Substitutions in an antibody Fv against a Curtobacterium tail assembly chaperone

The target was a tail assembly chaperone from Curtobacterium, possibly a single domain of the full protein. The site combined a partly hydrophobic helical surface with neighboring loops, one of them rich in serine and acidic residues.

Target sequence: MTSQGEKNRRTSYTLAQARKKVEDSVGGDRIEIFVEEGGEPFYIPHPYFYDKATKDALQALSESDSDDEDAQTRLLLGDEQYGRFVEAGGTTEQFNFVMIAVGQDLKKSQGN

Starting heavy-chain (VH) and light-chain (VL) variable domains: VH: QVQLVQSGAEVKKPGASVKVSCKASGYIIYFRKHNWVRQAPGQGLEWMGLITPFALSTNYAQKLQGRVTMTTDTSTSTAYMELRSLRSDDTAVYYCARIGKGGTFDYWGQGTLVTVSS VL: DIQMTQSPSSLSASVGDRVTITCKASQNINNYLGWYQQKPGKAPKRLIYSASSLASGVPSRFSGSGSGTEFTLTISNLQPEDFATYYCQQSYSSPTTFGQGTKLEIK

This is the structural model for those sequences.
């Protein structure tokens, strides 16, 4: 009988449950990238899961006079993955199409 | 080389809408913040709003809230500003501008004259 | 909103002169102030960021100073190409705001 009373409680989450629900809604906390079909995968965080350091670095780059075109790519992949990404033939131009697709997906989920 | 190139001049009737484009080259617009600023003939600069694509946010000047929409299309490297329900006092040159150091605007488009007349 | 007031509204000067333009903020904006030059029919061009830092490609005869509520733009050894309208801009708080402009004319 106690389990039936739980159906009438107000909505509640632990912080971990809330994170998990958001993670499931977007298909995971990371975005998987392939330079070529069948190649090795590369991972960047989904924008809902940028940590503070990543958010702060993106903000700083967005207000610089520098136009290092690879800076955001290296930031999101991290140095180790970025090295392998370039060796596999990945470019910042190709990486940007991932960010376009992510932006389109987020726009659809927010404002349809 | 960073460059912002805007769409051409437009003449509109009161009540119409206008959508001005700003094509960026030399950088990735998803990772940069962009403002729109307008200047009525013989007048100073008036801030209209800000779009921050990577943060999925826009901030509009209060007097324009409800009439303006700012968007970006990263696949064409283009920012857009749409102003609806045009009035004669919306006659101005409209600029797009990129934020740089200190929150100042390091690059500006060439401007787009929008004339609203009966 | 933070109001930015420039003085003078217009100024006549000769080539070779030293001129100053002042900008007052209605409240403390620390050093979040930019200066812009605009010629007729052209977009503004950034001269100064963070009150006193010279933007890339801007001649060293331009300098900015001040903090808090009072700021100056100084142009030394005025050149023919410096005749333009000048604007200050605060970037301390939203909405960003501009001074009304100072027109620098040839005497």
């Amino acid at each position: 009988m106690t389990s039936q009373g739980e159906k009438n409680r107000r909505t509640s989450y632990t912080l971990a449950q809330a994170r998990k629900k958001v993670e499931d809604s977007v298909g995971g906390d990371r975005i998987e990238i392939f330079v070529e079909e069948g190649g090795e995968p590369f991972y960047i965080p989904h924008p809902y899961f940028y940590d503070k350091a990543t958010k702060d670095a993106l903000q700083a780059l967005s207000e610089s006079d520098s136009d290092d075109e690879d800076a955001q790519t290296r930031l999101l992949l991290g140095d180790e993955q970025y090295g392998r990404f370039v060796e596999a033939g990945g470019t910042t131009e190709q990486f940007n199409f991932v960010m376009i697709a992510v932006g389109q997906d987020l726009k659809k989920s927010q404002g349809n | 080389q960073v460059q912002l190139v805007q769409s051409g001049a437009e003449v509109k009737k009161p009540g119409a809408s206008v959508k001005v484009s700003c094509k960026a080259s030399g950088y990735i617009i998803y990772f940069r913040k962009h403002n729109w600023v307008r200047q009525a003939p013989g007048q100073g600069l008036e801030w209209m709003g800000l779009i921050t694509p990577f943060a999925l946010s826009t901030n509009y000047a209060q007097k324009l809230q409800g009439r303006v929409t700012m968007t970006t299309d990263t696949s064409t490297s283009t920012a857009y500003m749409e102003l609806r329900s045009l009035r004669s006092d919306d006659t101005a040159v409209y600029y797009c501008a990129r934020i740089g150091k200190g929150g100042t605007f390091d690059y500006w488009g060439q401007g787009t004259l929008v004339t609203v007349s009966s | 909103d933070i109001q930015m007031t420039q003085s003078p509204s217009s100024l006549s000067a000769s080539v070779g002169d030293r001129v100053t333009i002042t900008c007052k903020a209605s409240q403390n904006i620390n050093n979040y102030l930019g200066w812009y030059q605009q010629k007729p029919g052209k977009a503004p061009k950034r001269l100064i960021y963070s009150a006193s830092s010279l933007a890339s490609g801007v001649p060293s005869r331009f300098s900015g100073s001040g903090s808090g509520t009072e700021f100056t733009l100084t142009i030394s050894n005025l050149q023919p190409e410096d005749f333009a309208t000048y604007y200050c801009q605060q970037s301390y708080s939203s909405p960003t705001t501009f001074g009304q402009g100072t027109k620098l004319e040839i005497k």

Residues are numbered sequentially along each chain, not by a standard antibody scheme. All structures and outcomes were computed, and none was checked by experiment.

The target's helices presented L58, L76, M99 and I100 among polar residues such as Q59 and N96, while the acidic loop ran from E63 to D67. The starting Fv met this site mainly through its heavy-chain CDR loops, with light-chain R46 adding a salt bridge to target D65. Each round tested one substitution against the working design, the best found up to that point.

Round 1. The substitution F31P replaced a heavy-chain CDR-H1 phenylalanine that packed against target L58, Q72, L76 and M99. The result was a large predicted loss, and F31 stayed. The variant could not be placed on the target with confidence. Proline lacks the broad aromatic ring and restricts the backbone, and either difference may have unsettled the fit.

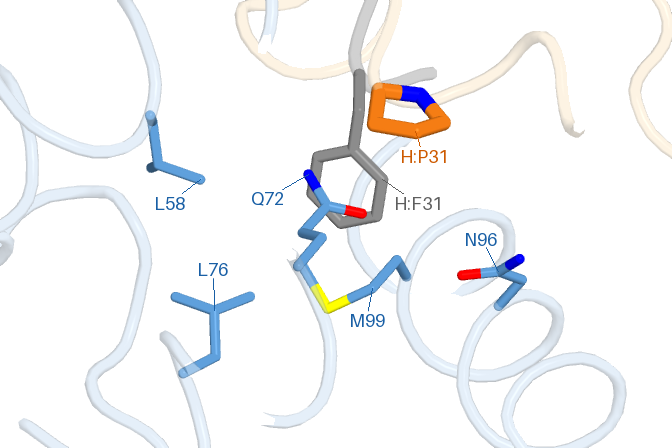
Heavy-chain F31P near target L58, Q72, L76 and M99, with the old side chain in gray, the new one in orange and target residues in blue. Only one of the repeated predictions is pictured each time, with dashes for its possible hydrogen bonds; only those that persist from model to model count as bonds in the text.

Round 2. Heavy-chain I28, also in CDR-H1, rested against target N96 and was changed by I28H. This was predicted to be neutral, so the working design was unchanged. Histidine contacted target I100 instead. Heavy-chain R32 gained a hydrogen bond to target S64, but heavy-chain F31 and F54 lost some packing on the target's leucines, and these shifts may have canceled out.

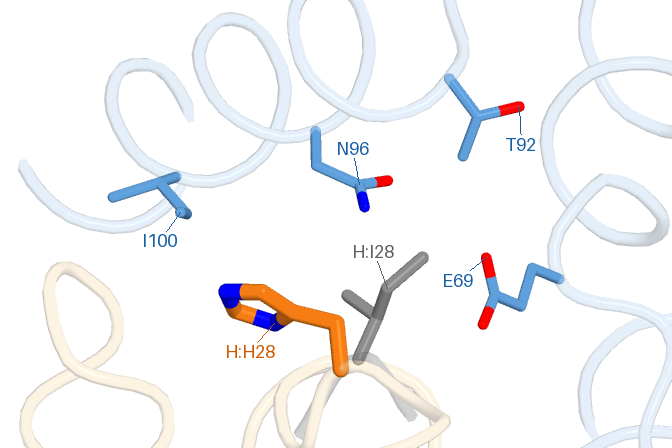
Heavy-chain I28H with target N96 and I100.

Round 3. K33Y exchanged a heavy-chain CDR-H1 lysine that hydrogen-bonded to target Q59 and formed a salt bridge with E63. The variant was far inferior by the score and was dropped. No reliable complex emerged. Tyrosine cannot replace the positive charge facing the glutamate, and its rigid ring may have fitted poorly where a flexible chain had been.

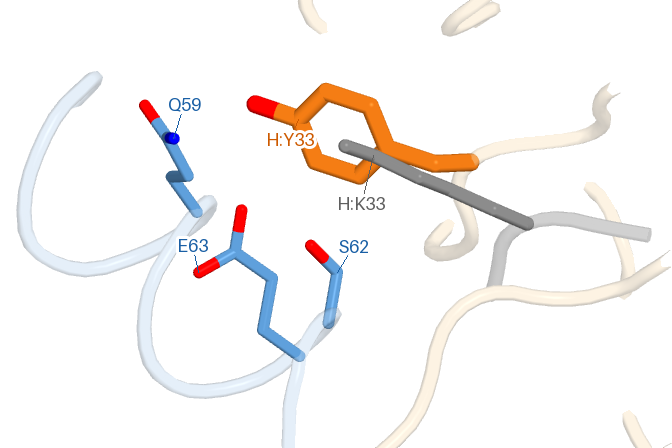
Heavy-chain K33Y beside target Q59, S62 and E63.

Round 4. At the base of CDR-H3, heavy-chain R98 made a salt bridge with target D67. R98S brought a predicted loss, and arginine was retained. The variant's position on the target was uncertain. Serine is short and uncharged, so losing the charge pairing with the acidic loop was a plausible cause.

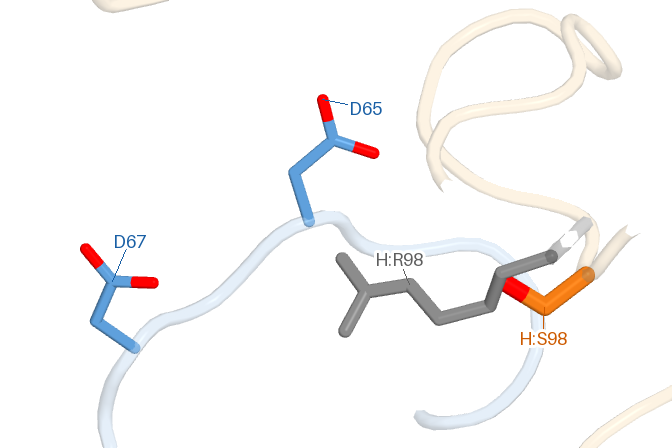
Heavy-chain R98S near target D65 and D67.

Round 5. I28F returned to the heavy-chain isoleucine that touched target N96. It produced a large predicted gain and became the working design. Phenylalanine kept the N96 contact and extended over target M99 and I100. Elsewhere, heavy-chain L56 picked up target P47, while heavy-chain T74 lost contact with I100. A large nonpolar ring probably covered this helical patch better than either isoleucine or the smaller, more polar histidine.

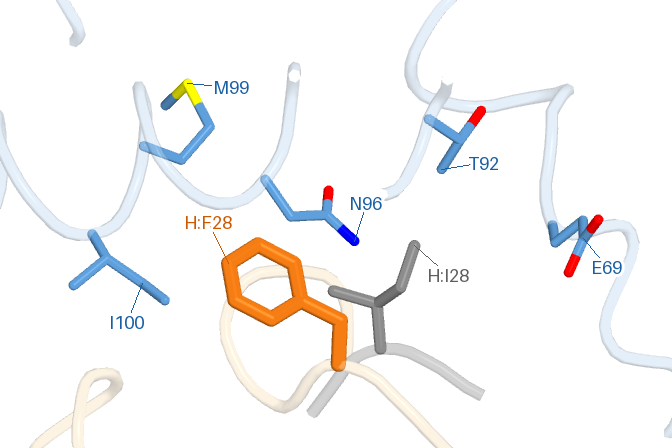
Heavy-chain I28F with target N96, M99 and I100.

Round 6. In the new working design, heavy-chain F31 lay against target L58, Q72 and L76. The substitution F31L was predicted to be strongly deleterious and was discarded. Of those partners, leucine reached only Q72. Heavy-chain Y30 also lost its contacts with target Y50 and M99, and heavy-chain F54 lost L58. Hydrophobicity alone seemed insufficient here, perhaps because the ring both filled the space and held neighboring residues in position.

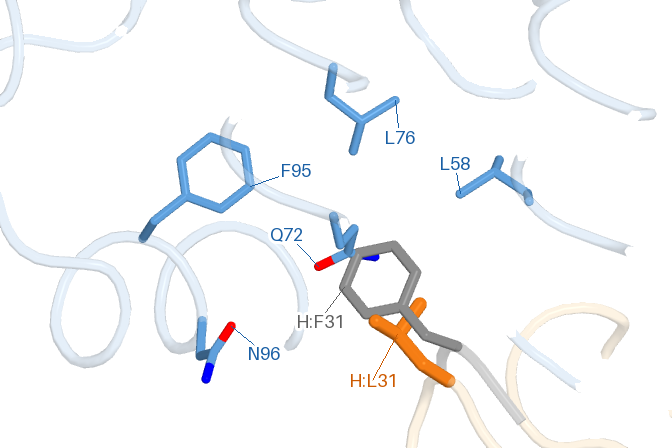
Heavy-chain F31L among target L58, Q72 and L76.

Round 7. Heavy-chain L56 in CDR-H2 packed against target P47 and Y48, and L56F gave it an aromatic ring. The score was essentially level, so leucine remained. Phenylalanine preserved both contacts and also reached target L106. The position apparently had room for a larger hydrophobe, although the added contact brought no predicted benefit.

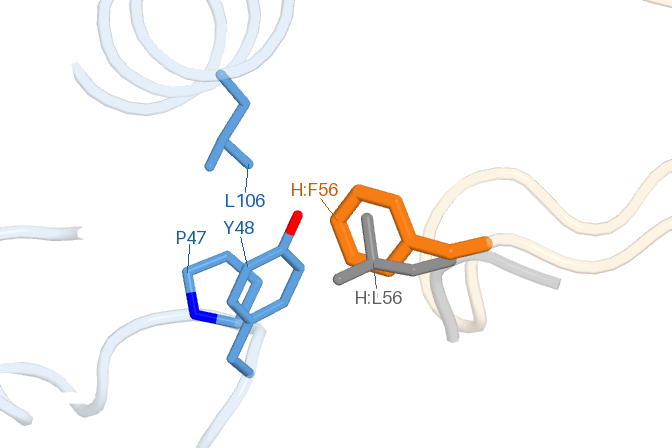
Heavy-chain L56F near target P47, Y48 and L106.

Round 8. G100W placed tryptophan in CDR-H3, where heavy-chain G100 had only grazed target E63, S64 and D65. A predicted loss followed, and glycine was kept. Despite its size, tryptophan merely brushed the target between L61 and D67, while heavy-chain R32 lost its hydrogen bonds to the backbone of target S62 and S64. The bulky ring probably crowded this polar loop without finding a surface to settle on.

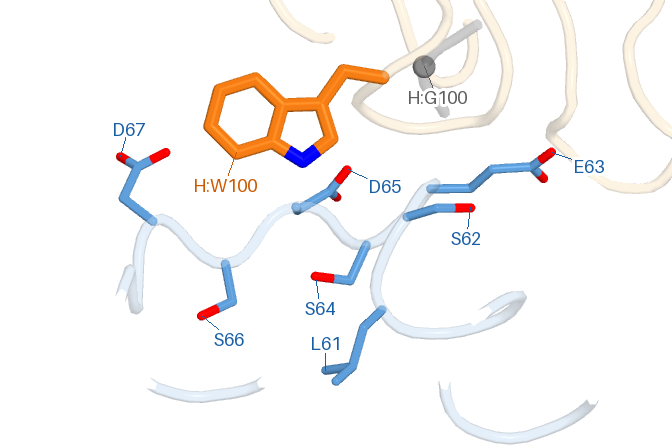
Heavy-chain G100W alongside the target stretch from L61 to D67.

Round 9. F31I tried a beta-branched side chain in place of the heavy-chain ring that contacted target L58, Q72 and L76. By the score it was far inferior, and F31 stayed. Isoleucine touched target L58, L61 and Q72 but missed L76. Leucine had missed L76 too, suggesting that the reach and flat shape of phenylalanine mattered here.

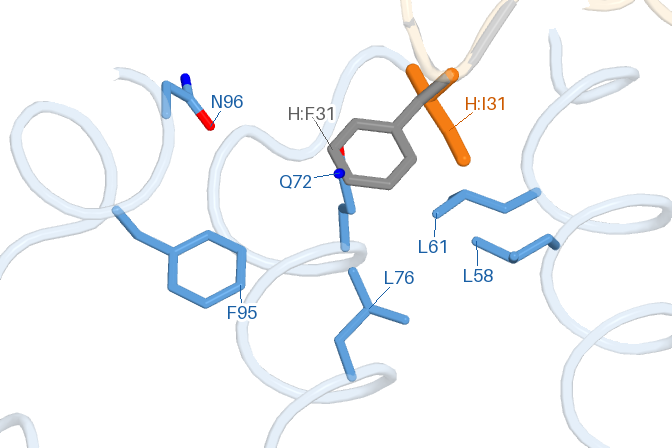
Heavy-chain F31I with target L58, L61, Q72 and L76.

Round 10. Heavy-chain F54 in CDR-H2 lay across target L58, Q59 and S62 before the substitution F54R. The predicted loss was large, and the variant was set aside. Arginine retained only the L58 contact, and heavy-chain Y30 lost its hydrogen bond to target Y50. A flexible, charged side chain was probably a poor replacement for a ring lying along the helix, especially with the target's positive K55 nearby.

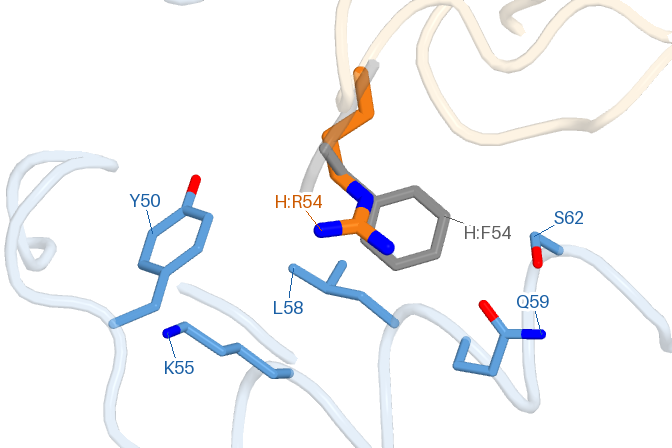
Heavy-chain F54R near target K55, L58, Q59 and S62.

Round 11. D106H altered a heavy-chain CDR-H3 aspartate that sat close to the like charge of target D65. The change was predicted to be neutral and was not adopted. Histidine packed against D65 and hydrogen-bonded to it, but heavy-chain R32 lost its salt bridge to target D67 and heavy-chain L56 lost target P47. Either the local improvement was offset, or the original repulsion had cost little.

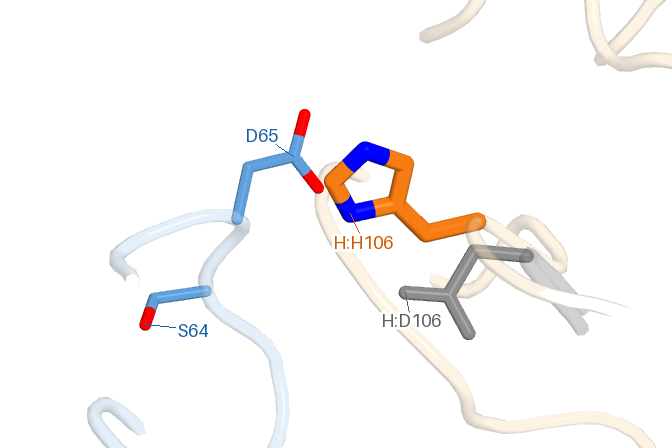
Heavy-chain D106H beside target S64 and D65.

Round 12. Heavy-chain R32 in CDR-H1 packed on target S62, hydrogen-bonded to the backbone of S62 and S64, and paired with D67. R32G removed the whole side chain. There was no appreciable predicted gain or loss, and the working design kept arginine. Glycine made no lasting target contact, although heavy-chain K101 gained a backbone hydrogen bond to target E63 and heavy-chain D106 packed against D65. Exposed polar contacts compete with water, which may explain why such a well-connected residue proved dispensable.

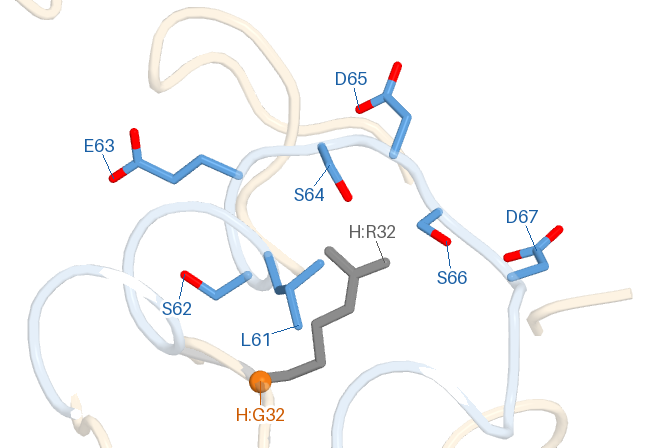
Heavy-chain R32G with target S62, S64 and D67.

Round 13. Y30S shortened the heavy-chain CDR-H1 tyrosine that hydrogen-bonded to target Y50 and packed against M99. It was predicted to be strongly deleterious, so tyrosine stayed. The modelled complex was too uncertain to read contacts from. Serine keeps a hydroxyl but lacks the ring, and probably could neither reach Y50 nor cover M99.

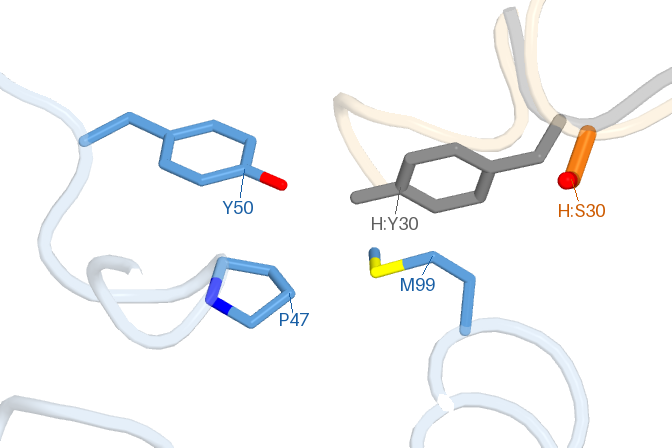
Heavy-chain Y30S near target P47, Y50 and M99.

Round 14. L56V trimmed the heavy-chain leucine resting on target P47 and Y48. The variant was inferior by the score and was not carried forward. Valine lost both partners and touched target L106 and Q110 instead. Leucine and phenylalanine had each reached P47 and Y48, so the position seemed to need a side chain long enough to meet that loop.

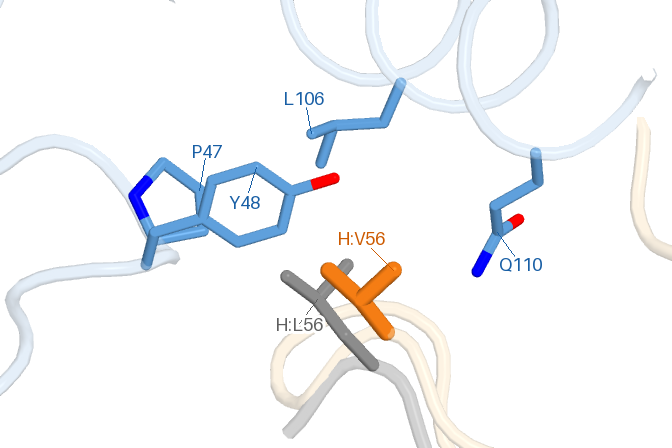
Heavy-chain L56V with target P47, Y48, L106 and Q110.

Round 15. Heavy-chain G103 in CDR-H3, which made only glancing contact with target E63, underwent G103H. This gave a predicted loss, leaving the working design as it was. Histidine packed on E63 and hydrogen-bonded to it, but heavy-chain Y30 lost its bond to target Y50 and the contacts of heavy-chain R32 were rearranged. The new side chain may have shifted the wider fit at a cost greater than its local benefit.

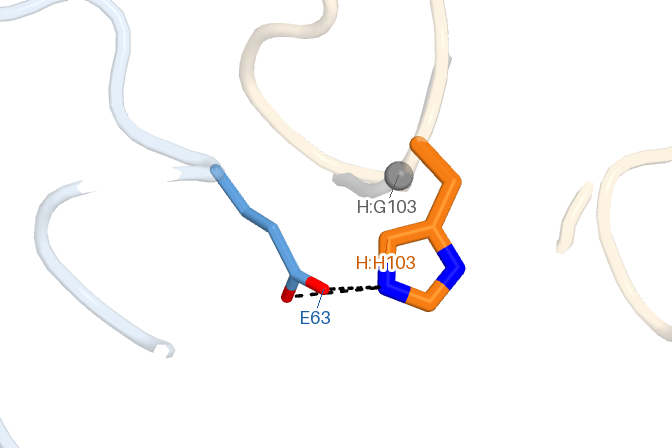
Heavy-chain G103H beside target E63.

Round 16. K101A shortened a heavy-chain CDR-H3 lysine that packed against target S64 and D65 and used its backbone to hydrogen-bond to D65. The substitution was predicted to be beneficial and joined I28F in the working design. Alanine preserved the backbone bond, while heavy-chain R32 stopped packing on target S62. The contacts did not explain the gain. Lysine had formed no salt bridge, so removing it may have spared the cost of confining a flexible, charged side chain.

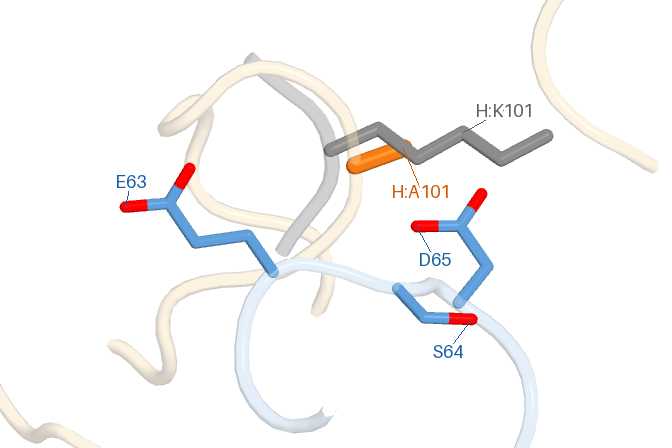
Heavy-chain K101A near target E63, S64 and D65.

Round 17. Heavy-chain A55 in CDR-H2 had no consistent contact with the target, and A55L lengthened it. The variant was superior by the score and became the working design. Leucine packed against target K55 and Q59, although heavy-chain Y30 lost packing against target Y50. Lysine and glutamine have nonpolar stems beneath their polar tips, and leucine probably covered a surface that alanine was too short to reach.

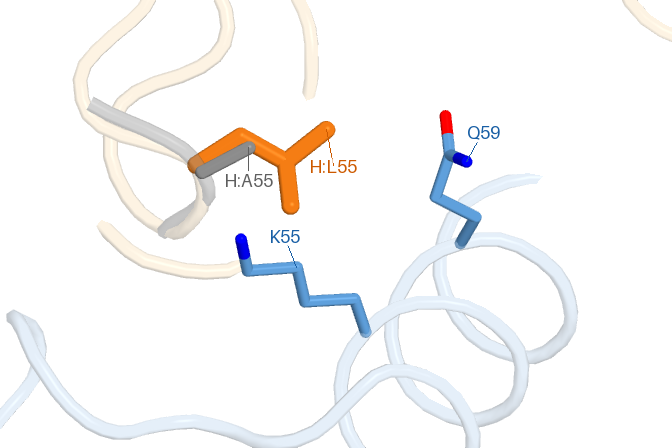
Heavy-chain A55L with target K55 and Q59.

Round 18. L55E put a negative charge in place of the heavy-chain leucine now lying against target K55 and Q59. The outcome was a large predicted loss, and leucine was retained. Glutamate only skimmed Q59 and made no salt bridge with K55. The position appeared to reward nonpolar packing, and a nearby opposite charge did not guarantee a pairing.

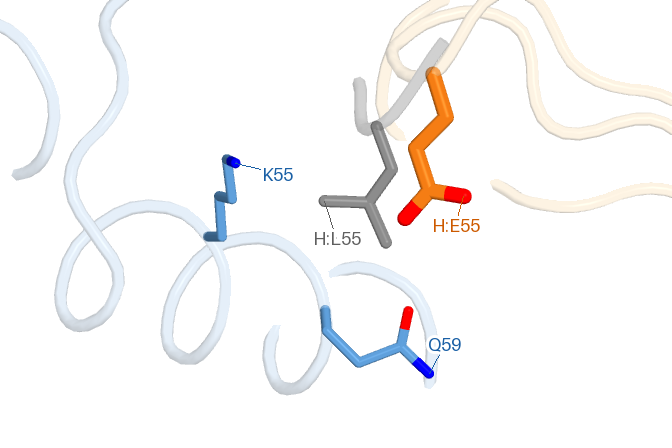
Heavy-chain L55E near target K55 and Q59.

The best design overall carried heavy-chain I28F, K101A and A55L, with the light chain unchanged. It was far superior to the starting design by the score, and its interface was predicted with confidence.

Final sequences: VH: QVQLVQSGAEVKKPGASVKVSCKASGYFIYFRKHNWVRQAPGQGLEWMGLITPFLLSTNYAQKLQGRVTMTTDTSTSTAYMELRSLRSDDTAVYYCARIGAGGTFDYWGQGTLVTVSS VL: DIQMTQSPSSLSASVGDRVTITCKASQNINNYLGWYQQKPGKAPKRLIYSASSLASGVPSRFSGSGSGTEFTLTISNLQPEDFATYYCQQSYSSPTTFGQGTKLEIK

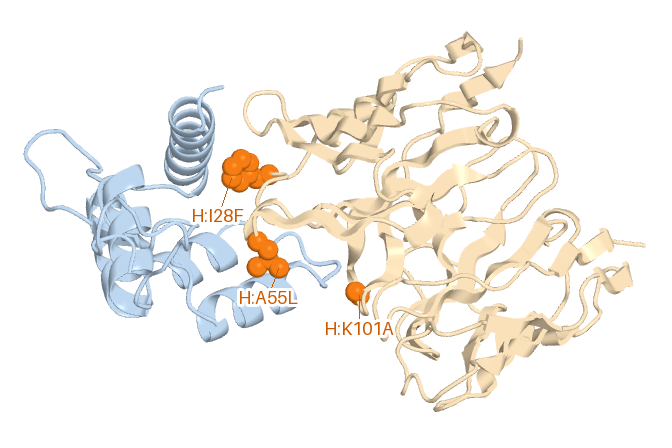
The whole final complex, with the target in pale blue, the binder in pale orange and the side chains that differ from the start as orange spheres.

On the target's helical surface, the predictions favored a set of heavy-chain aromatic residues: F28 over target N96, M99 and I100, Y30 between Y50 and M99, F31 against L58, Q72 and L76, and F54 along L58, Q59 and S62. Beside these, they favored leucine at heavy-chain position 55, against target K55 and Q59, and leucine or phenylalanine at position 56, reaching target P47 and Y48.

At the acidic loop, the predictions favored keeping heavy-chain K33 paired with target E63 and heavy-chain R98 with D67. Light-chain R46 also paired with target D65 but was never varied. Positive charge was not needed everywhere, since heavy-chain R32 was dispensable and alanine was preferred to lysine at position 101, where the backbone supplied the hydrogen bond to target D65.

The changes predicted to be deleterious, and so worth avoiding, were shrinking the rings at heavy-chain positions 30 and 31, adding charge at 54 or 55, shortening 56, removing the positive charge at 33 or 98, and putting bulky side chains in place of the CDR-H3 glycines at 100 and 103.